Scientist: The target is an AraC family transcriptional regulator, or possibly one domain of it: MLNDQPQGLSFLRSDEHDAMLSFIDGNNESVLALRRLYPEGFKSPVHLHRKTQLWFAHSGVVIVSTGDGRWMIPPGHGLIIPAGLHHSSEMISDVEMHSVYVHRDVIKTDRPRVVEVTVLAGNLIEELVRDDLNRVNLRRRELVMELLMDEISRLPEQPLGLPFPSHPNIAALCRHFLSAPEANASIDDWAQKLGMSRRTFTRVFRAETGVSFVTWRQQACIFASLPRLASGEAVTNVALDAGYENVSAFTTMFRRMLGSSPSAYLKSSGMKQGQSSTRLDYR

The starting design is a 68-residue minibinder: MIFYNEDDFTPEEREIYEKLRELMKKHGGDTPKVVKEFNGIKFPPMHSSVYLDIFLFAYVEYEKEKRK

Predicted starting complex, target first:
């Protein structure tokens, strides 16, 4: 837990969150880049701000909710949230969040977009959030900001988010599954918990998420595995706990969903054991 | 960075903190007005997370004093 408060669960009280939003909206820098550490289980209030945000979980797993949808955004990806759009987040694990705020004219979009955070974008953000507090080179900072604004405007859209149901009882089961994956989760078991027949459950689940339960479960297992892999757990153990017969089956699905093997993904995404940076720390 | 008390500030951070406290008092905790006026003041450049941390600390301390 990297940002423990002596007082317990809340990272910011409601009035403190409002003060932070005032800072964000009123800041006159061309790029405002913020690093925040959130504990597992933290939930932000529903809020908005007048700047467009690139929301990026540098490490950890989070669910983001907007007016019409909820998505789990995998590490190495981010969400561009248009200026003025209501949103909230829930941290499924400990999260290091990197948020970049820019004027609405820098990225003209009318809808949320899931994007790949390129290595260049990630490194530029790192430069803005981790430098020596007392020794900021103003010219270098300006160049980094300019290049970041250009890079953010061209990040590839990658609709890899895990669709999340809005039906309350199904969402509760999905949330529990993501926080505590069950290798033997079955259609019949979930249907019984919901008081539905198997047939009714499969139709409702597809209607709510756009995919079958079996497909959703496979995707959810891959996404839920990322924090454990990042912490250094063996791929074999993670794969078996996720319900795969062997590492080869897990790796095949992982590659199909995320575009690379688990080991290659962890290298390229900058995920390291329990910490947030590939560039700044050879721990 | 989390500041627990004023003794943790460097001299540059303290200057920023003291100004923010002054603005908080001037505007009665109206944070949009505080931020607007603060933007007009030139300080040695620091990363935005540092300014936010000092701003939030100043806000919290102002609220404590208001309650006395």
């Amino acid at each position: 837990m990297l940002n423990d408060q002596p007082q317990g669960l809340s990272f910011l009280r409601s009035d403190e969150h409002d003060a932070m939003l005032s800072f964000i909206d009123g800041n006159n820098e061309s790029v405002l880049a913020l690093r925040r550490l959130y504990p597992e289980g933290f939930k932000s209030p529903v809020h908005l701000h007048r700047k467009t945000q690139l929301w990026f979980a540098h490490s950890g797993v989070v669910i983001v909710s907007t007016g019409d949808g909820r998505w789990m955004i995998p590490p190495g990806h981010g969400l561009i949230i248009p200026a003025g759009l209501h949103h909230s987040s829930e941290m499924i694990s400990d999260v290091e969040m990197h948020s970049v705020y820019v004027h609405r004219d820098v990225i003209k979009t009318d809808r949320p977009r899931v994007v790949e955070v390129t290595v260049l974008a990630g490194n530029l953000i790192e430069e803005l959030v981790r430098d020596d507090l007392n020794r900021v080179n103003l010219r270098r900072r300006e160049l980094v900001m300019e290049l970041l604004m250009d890079e953010i405007s061209r990040l590839p859209e990658q609709p890899l988010g895990l669709p999340f149901p809005s039906h309350p009882n199904i969402a509760a089961l999905c949330r529990h599954f993501l926080s505590a994956p069950e290798a033997n989760a079955s259609i019949d078991d979930w249907a019984q918990k919901l008081g539905m027949s198997r047939r009714t459950f499969t139709r409702v689940f597809r209607a709510e998420t756009g995919v079958s339960f079996v497909t959703w479960r496979q995707q959810a297992c891959i996404f839920a595995s990322l924090p454990r892999l990042a912490s250094g757990e063996a791929v074999t153990n993670v794969a078996l706990d996720a319900g795969y017969e062997n590492v080869s089956a897990f790796t095949t699905m992982f590659r199909r969903m995320l575009g690379s093997s688990p080991s290659a993904y962890l290298k390229s995404s900058g995920m390291k054991q329990g910490q947030s940076s590939t560039r700044l720390d050879y721990r | 960075m989390i500041f627990y008390n004023e003794d943790d500030f460097t001299p540059e951070e303290r200057e920023i903190y003291e100004k923010l406290r002054e603005l908080m008092k001037k505007h009665g905790g109206d944070t949009p007005k505080v931020v607007k006026e603060f933007n007009g003041i030139k300080f040695p450049p620091m990363h935005s997370s540092v300014y936010l941390d000092i701003f939030l600390f100043a806000y919290v301390e102002y609220e404590k004093e208001k309650r006395k």

How does it sit on the target?

Colleague: Its third helix lays Tyr51, Leu52, Phe55 and Leu56 across a hydrophobic patch formed by target Ala19, Met20, Phe23 and Leu34. The second helix runs past target Ser22 and Gly26, and the connecting loop reaches target Val136 and Leu138. All structures and effects here come from computation, not from experiment. Each variant is compared with the reference, the best design so far.

Scientist: Binder Phe55 rests against target Ala19 and Phe23. What does Phe55Tyr do?

Colleague: It scores below the reference. Tyrosine keeps both contacts and adds a hydrogen bond to the backbone of target Ala19. Placing a hydroxyl in these nonpolar surroundings may cost more than that bond returns.

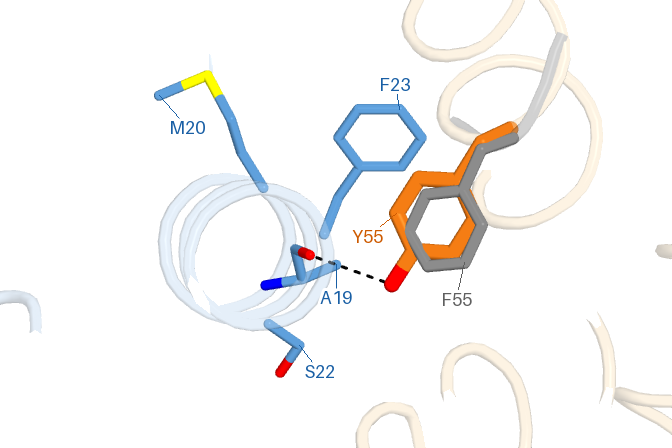
Phe55Tyr, with the old side chain in gray, the new one in orange, and target Ala19, Met20, Ser22 and Phe23 in blue. In every panel, a dashed line is a polar contact in that particular model; a bond that most other predictions lack is treated as absent in the text.

Scientist: And Tyr59Trp? The tyrosine hydrogen-bonds to target Asp15 and also touches Glu16 and Ala19.

Colleague: That is predicted to be harmful. Tryptophan still meets Glu16 and Ala19 but loses Asp15, and binder Val60 loses its contact with Glu16. The tyrosine's hydrogen bond probably matters more than a larger ring.

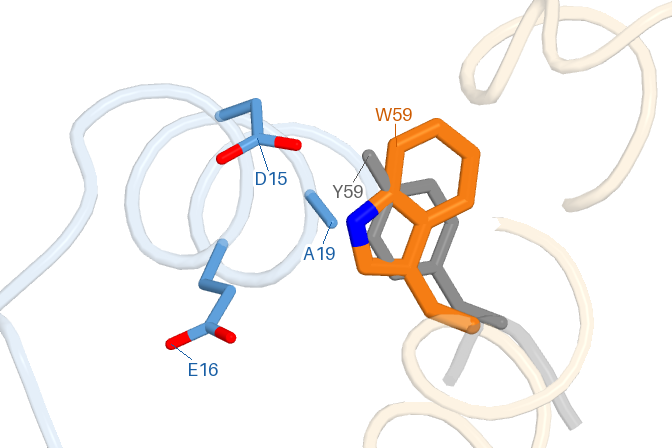
Tyr59Trp beside target Asp15, Glu16 and Ala19.

Scientist: What about Glu12Val/Leu52Ile/Leu56Lys? Binder Glu12 has no steady partner, Leu52 touches target Met20, Phe23 and Leu34, and Leu56 touches Met20.

Colleague: The variant scores far below the reference and cannot be placed reliably on the target. A charged lysine against methionine is a plausible cause, but the three substitutions cannot be separated.

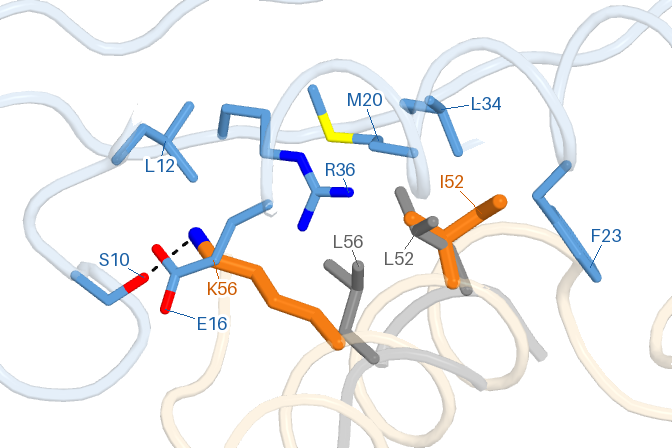
Leu52Ile/Leu56Lys near target Met20, Phe23, Leu34 and Arg36.

Scientist: Suppose Leu56Ala alone shortens the side chain facing target Met20?

Colleague: It is predicted to be very harmful, leaving no dependable binding arrangement. Alanine is nonpolar and suits helices, so the likely problem is the missing bulk against Met20.

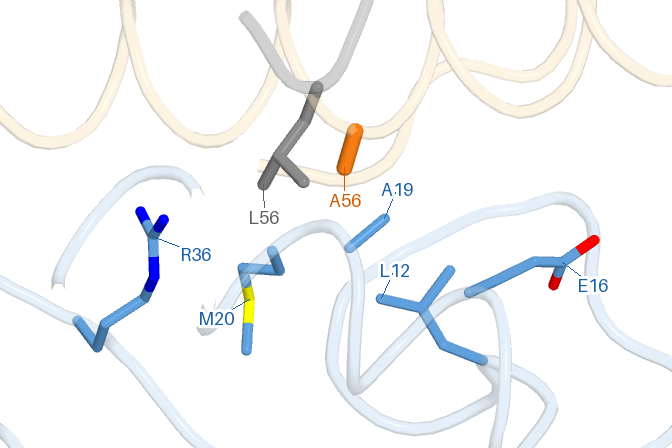
Leu56Ala with target Glu16, Ala19 and Met20.

Scientist: Take Asn39Ser/Ser48Met/Val60His. Binder Asn39 bonds to the backbone of target Gly26 and touches Asn28, Ser48 bonds to target Arg141, and Val60 touches target Glu16.

Colleague: Together they are predicted to be harmless, scoring about level, so the starting design remains the reference. Ser39 only grazes Asn28, Met48 trades its hydrogen bond for contact with target Phe23 and Leu32, and His60 hydrogen-bonds to Glu16. Gains and losses may cancel.

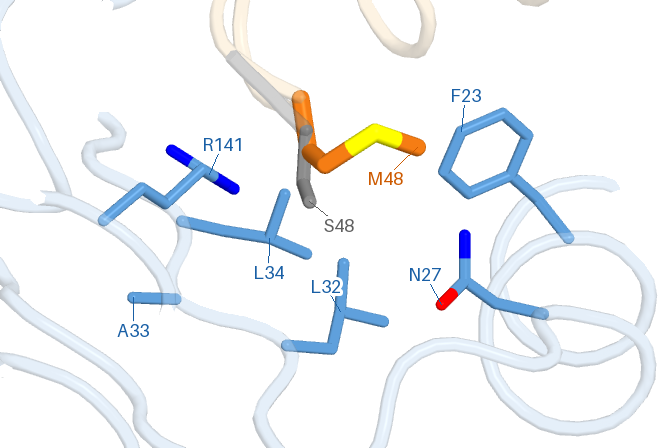
Ser48Met among target Phe23, Asn27, Leu32 and Arg141.

Scientist: How does Ile2Ser/Ser48Glu/Val60Asp fare? Binder Ile2 has no steady contact, while the other two meet target Arg141 and Glu16, as before.

Colleague: It scores above the reference and replaces it, so all three substitutions carry forward. Glu48 forms a salt bridge with target Arg141, hydrogen-bonds to Asn27 and touches Leu32. Asp60 forms a salt bridge with target Arg13, and Ser2 brushes the target's N-terminus. Pairing with the arginines may outweigh bringing these acids near target Glu29 and Glu16, though no single substitution can take the credit.

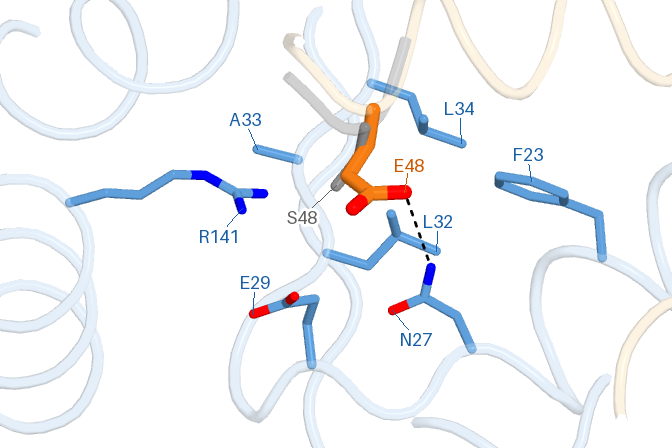
Ser48Glu with target Asn27, Glu29, Leu32 and Arg141.

Scientist: What happens with Phe3Tyr/Val35Pro/Leu56Tyr? Binder Phe3 grazes target Leu2, Val35 meets target Phe23 and Gly26, and Leu56 now touches target Ala19 as well as Met20.

Colleague: The combination is predicted to be very harmful, and its position on the target is uncertain. Proline could disrupt the second helix, and tyrosine could crowd the space around Met20, but neither effect is isolated.

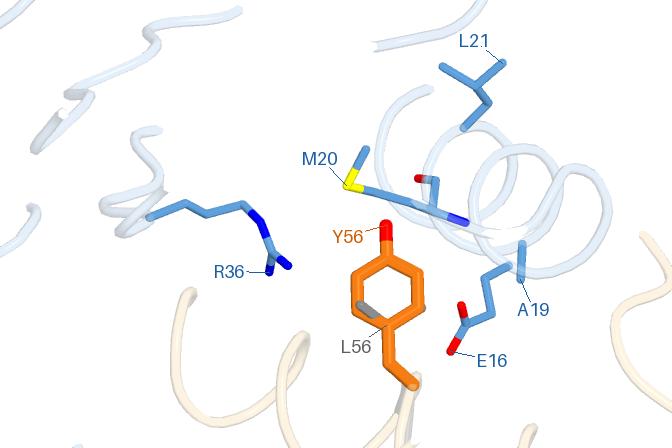
Leu56Tyr, with the variant laid onto the earlier design's pose, near target Glu16, Ala19 and Met20.

Scientist: And Phe55Asn, replacing the ring against target Ala19 and Phe23?

Colleague: It scores far below the reference, with no trustworthy placement. A small polar amide probably cannot cover that hydrophobic surface. Together with the tyrosine result, this suggests that the site prefers a wholly nonpolar ring.

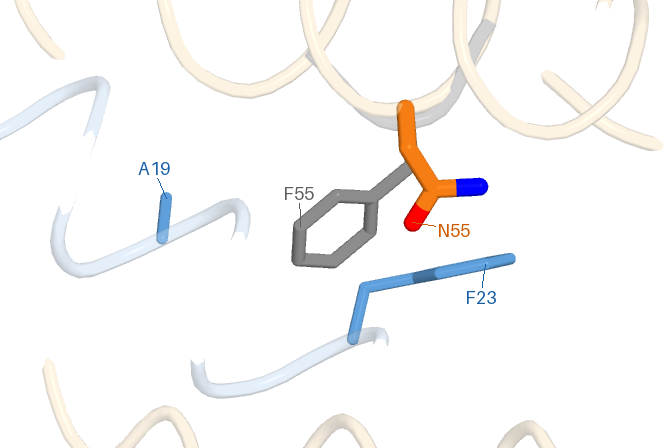
Phe55Asn beside target Ala19 and Phe23.

Scientist: In the binder's loop, Pro45 lies against target Val136 and Leu138. What does Pro45Phe change?

Colleague: It scores about the same as the reference and is not kept. Phenylalanine retains Leu138 and reaches target Arg141 instead of Val136, apparently an even exchange.

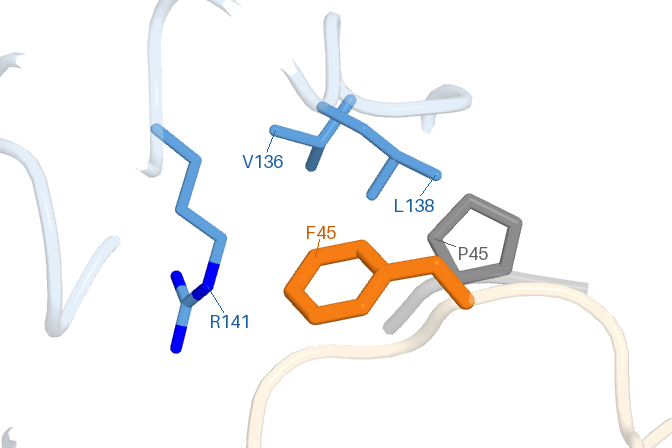
Pro45Phe with target Val136, Leu138 and Arg141.

Scientist: Consider Glu12Lys/Phe55Tyr/Leu56Ile. Binder Glu12 still lacks a steady partner, while Phe55 and Leu56 cover target Ala19, Met20 and Phe23.

Colleague: This scores far below the reference, and no reliable complex emerges. Phe55Tyr alone is unfavorable in the starting design, and isoleucine's branching near the backbone may further disturb the fit. The lysine's share is unknown.

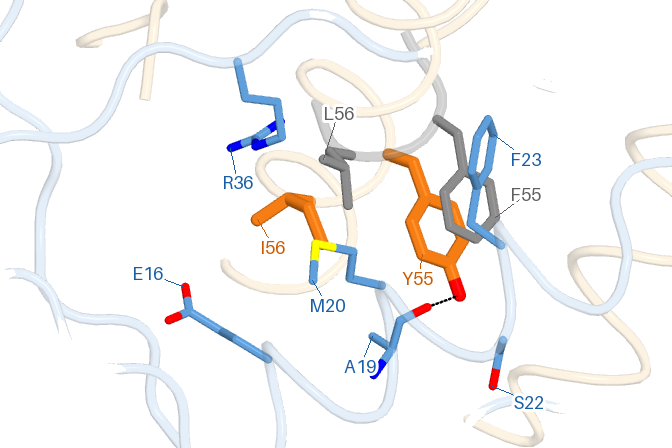
Phe55Tyr/Leu56Ile near target Ala19, Met20 and Phe23.

Scientist: Binder Ser49 hydrogen-bonds to the backbone of target Arg35. What about Ser49Asn?

Colleague: It is predicted to be helpful and joins the reference. Asparagine keeps that bond, adds another to the backbone of target Val129, and touches target Leu34 and Asp131. Its longer amide seems to bridge two stretches of the target. Elsewhere, binder Glu13 and Val50 gain contact with target Leu133, while binder His47 loses a bond to target Leu128, and Leu56 its contact with target Ala19.

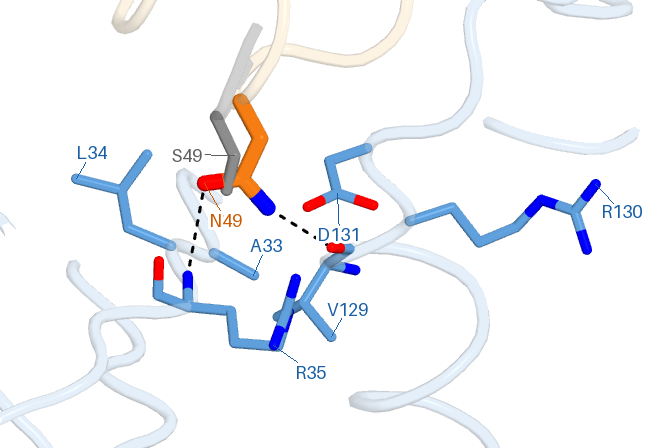
Ser49Asn among target Leu34, Arg35, Val129 and Asp131.

Scientist: And Pro32Met, where the proline touches target Ser22?

Colleague: That is predicted to be harmless but no improvement, so proline stays. Methionine additionally reaches target Asp25 and Gly26, but the binder's contacts with target Leu133 disappear, as does that of Val35 with Ser22, perhaps offsetting the gain.

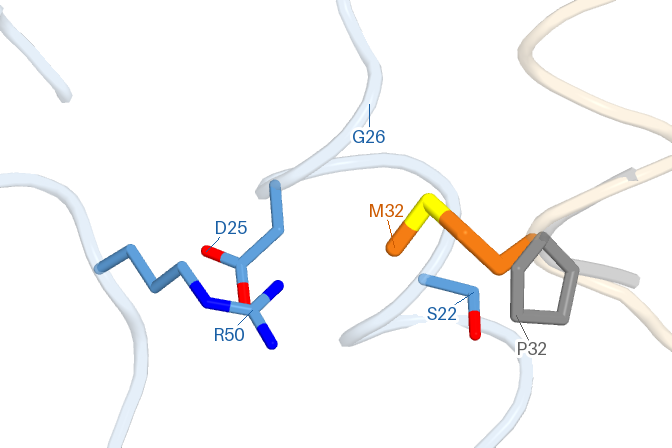
Pro32Met near target Ser22, Asp25 and Gly26.

Scientist: What does Leu56Arg do at the contact with target Met20?

Colleague: It is predicted to be very harmful, and the binder cannot be confidently positioned. Arginine would bring a charge onto a nonpolar surface, close to target Arg13 and Arg36. As with the other replacements here, losing leucine's hydrophobic fit is a likely explanation.

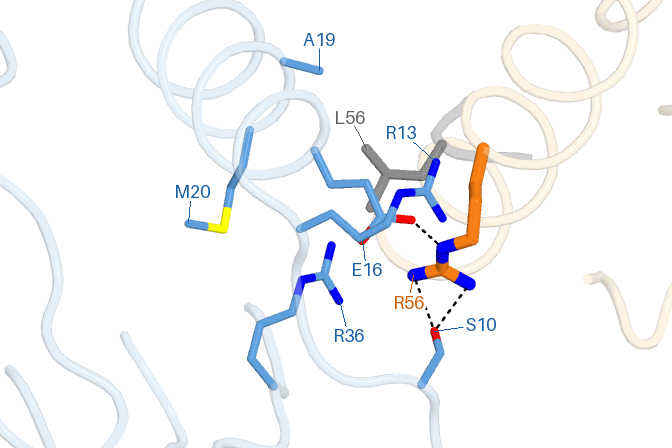
Leu56Arg with target Arg13, Glu16, Met20 and Arg36.

Scientist: Binder Val35 now sits against target Ser22, Phe23 and Gly26. How does Val35Leu compare?

Colleague: Leucine scores below the reference. It keeps Ser22 and Phe23 but loses Gly26, while binder Thr31 and Pro32 lose contact with target Ala19 and Ser22, respectively. A salt bridge from binder Glu12 to target Arg135 also goes. The larger side chain may nudge the second helix away.

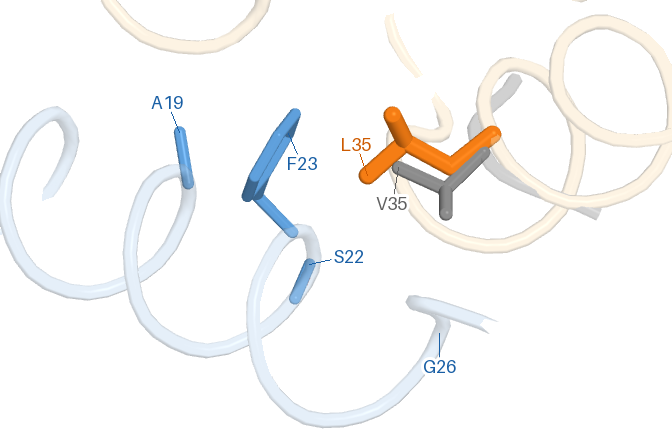
Val35Leu beside target Ala19, Ser22, Phe23 and Gly26.

Scientist: What about Asn39Tyr/Asn49Trp/Tyr51Ile? Binder Asn39 bonds to the target backbone at Gly26, Asn49 does so at Arg35 and Val129, and Tyr51 touches target Phe23.

Colleague: The variant scores far below the reference. Tyr39 meets target Phe23 and bonds to Asn27, Trp49 bonds to the target backbone at Val129 and Arg130, and Ile51 still touches Phe23. The bonds to Gly26 and Arg35 are lost, but the contacts alone do not explain so large a drop.

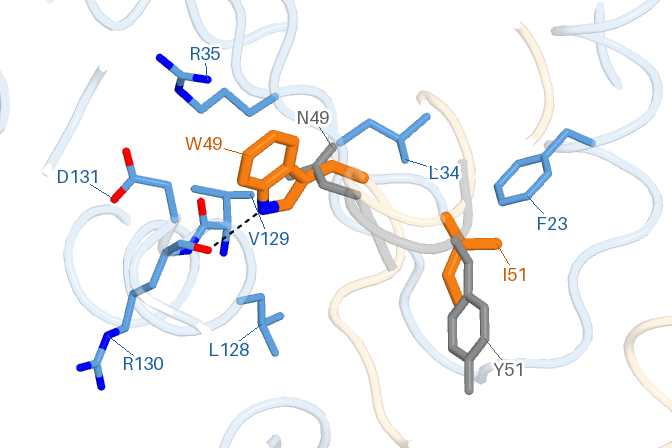
Asn49Trp/Tyr51Ile among target Phe23, Leu34, Arg35, Val129 and Arg130.

Scientist: Which design comes out best overall?

Colleague: The one carrying Ile2Ser/Ser48Glu/Ser49Asn/Val60Asp: MSFYNEDDFTPEEREIYEKLRELMKKHGGDTPKVVKEFNGIKFPPMHENVYLDIFLFAYDEYEKEKRK

It scores above the start, and its interface is confidently predicted. In this model, binder Glu48 keeps its bond to target Asn27, though not the salt bridge with Arg141.

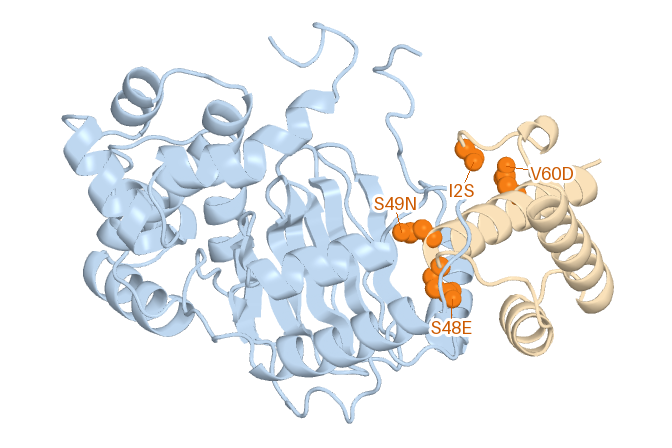
The whole final complex, with the target in pale blue, the binder in pale orange, and side chains that differ from the start as orange spheres.

Scientist: So what does this target want from a binder?

Colleague: The predictions favor a closely fitted hydrophobic center, with binder Phe55 and Leu56 over target Ala19, Met20 and Phe23, and a compact Val35 alongside. Binder Tyr51 and Leu52 share that patch, though neither is varied alone.

Around it, they favor matched polar groups: binder Tyr59 toward target Asp15, Asn49 bridging the target backbone at Arg35 and Val129, and, on joint evidence only, acids at binder positions 48 and 60 near target Asn27 and Arg13. Binder positions 32 and 45 tolerate larger nonpolar side chains without benefit.

They argue against shrinking or charging position 56, adding polarity at 55, and enlarging 35 or 59. An extra contact or hydrogen bond does not by itself mean better predicted binding.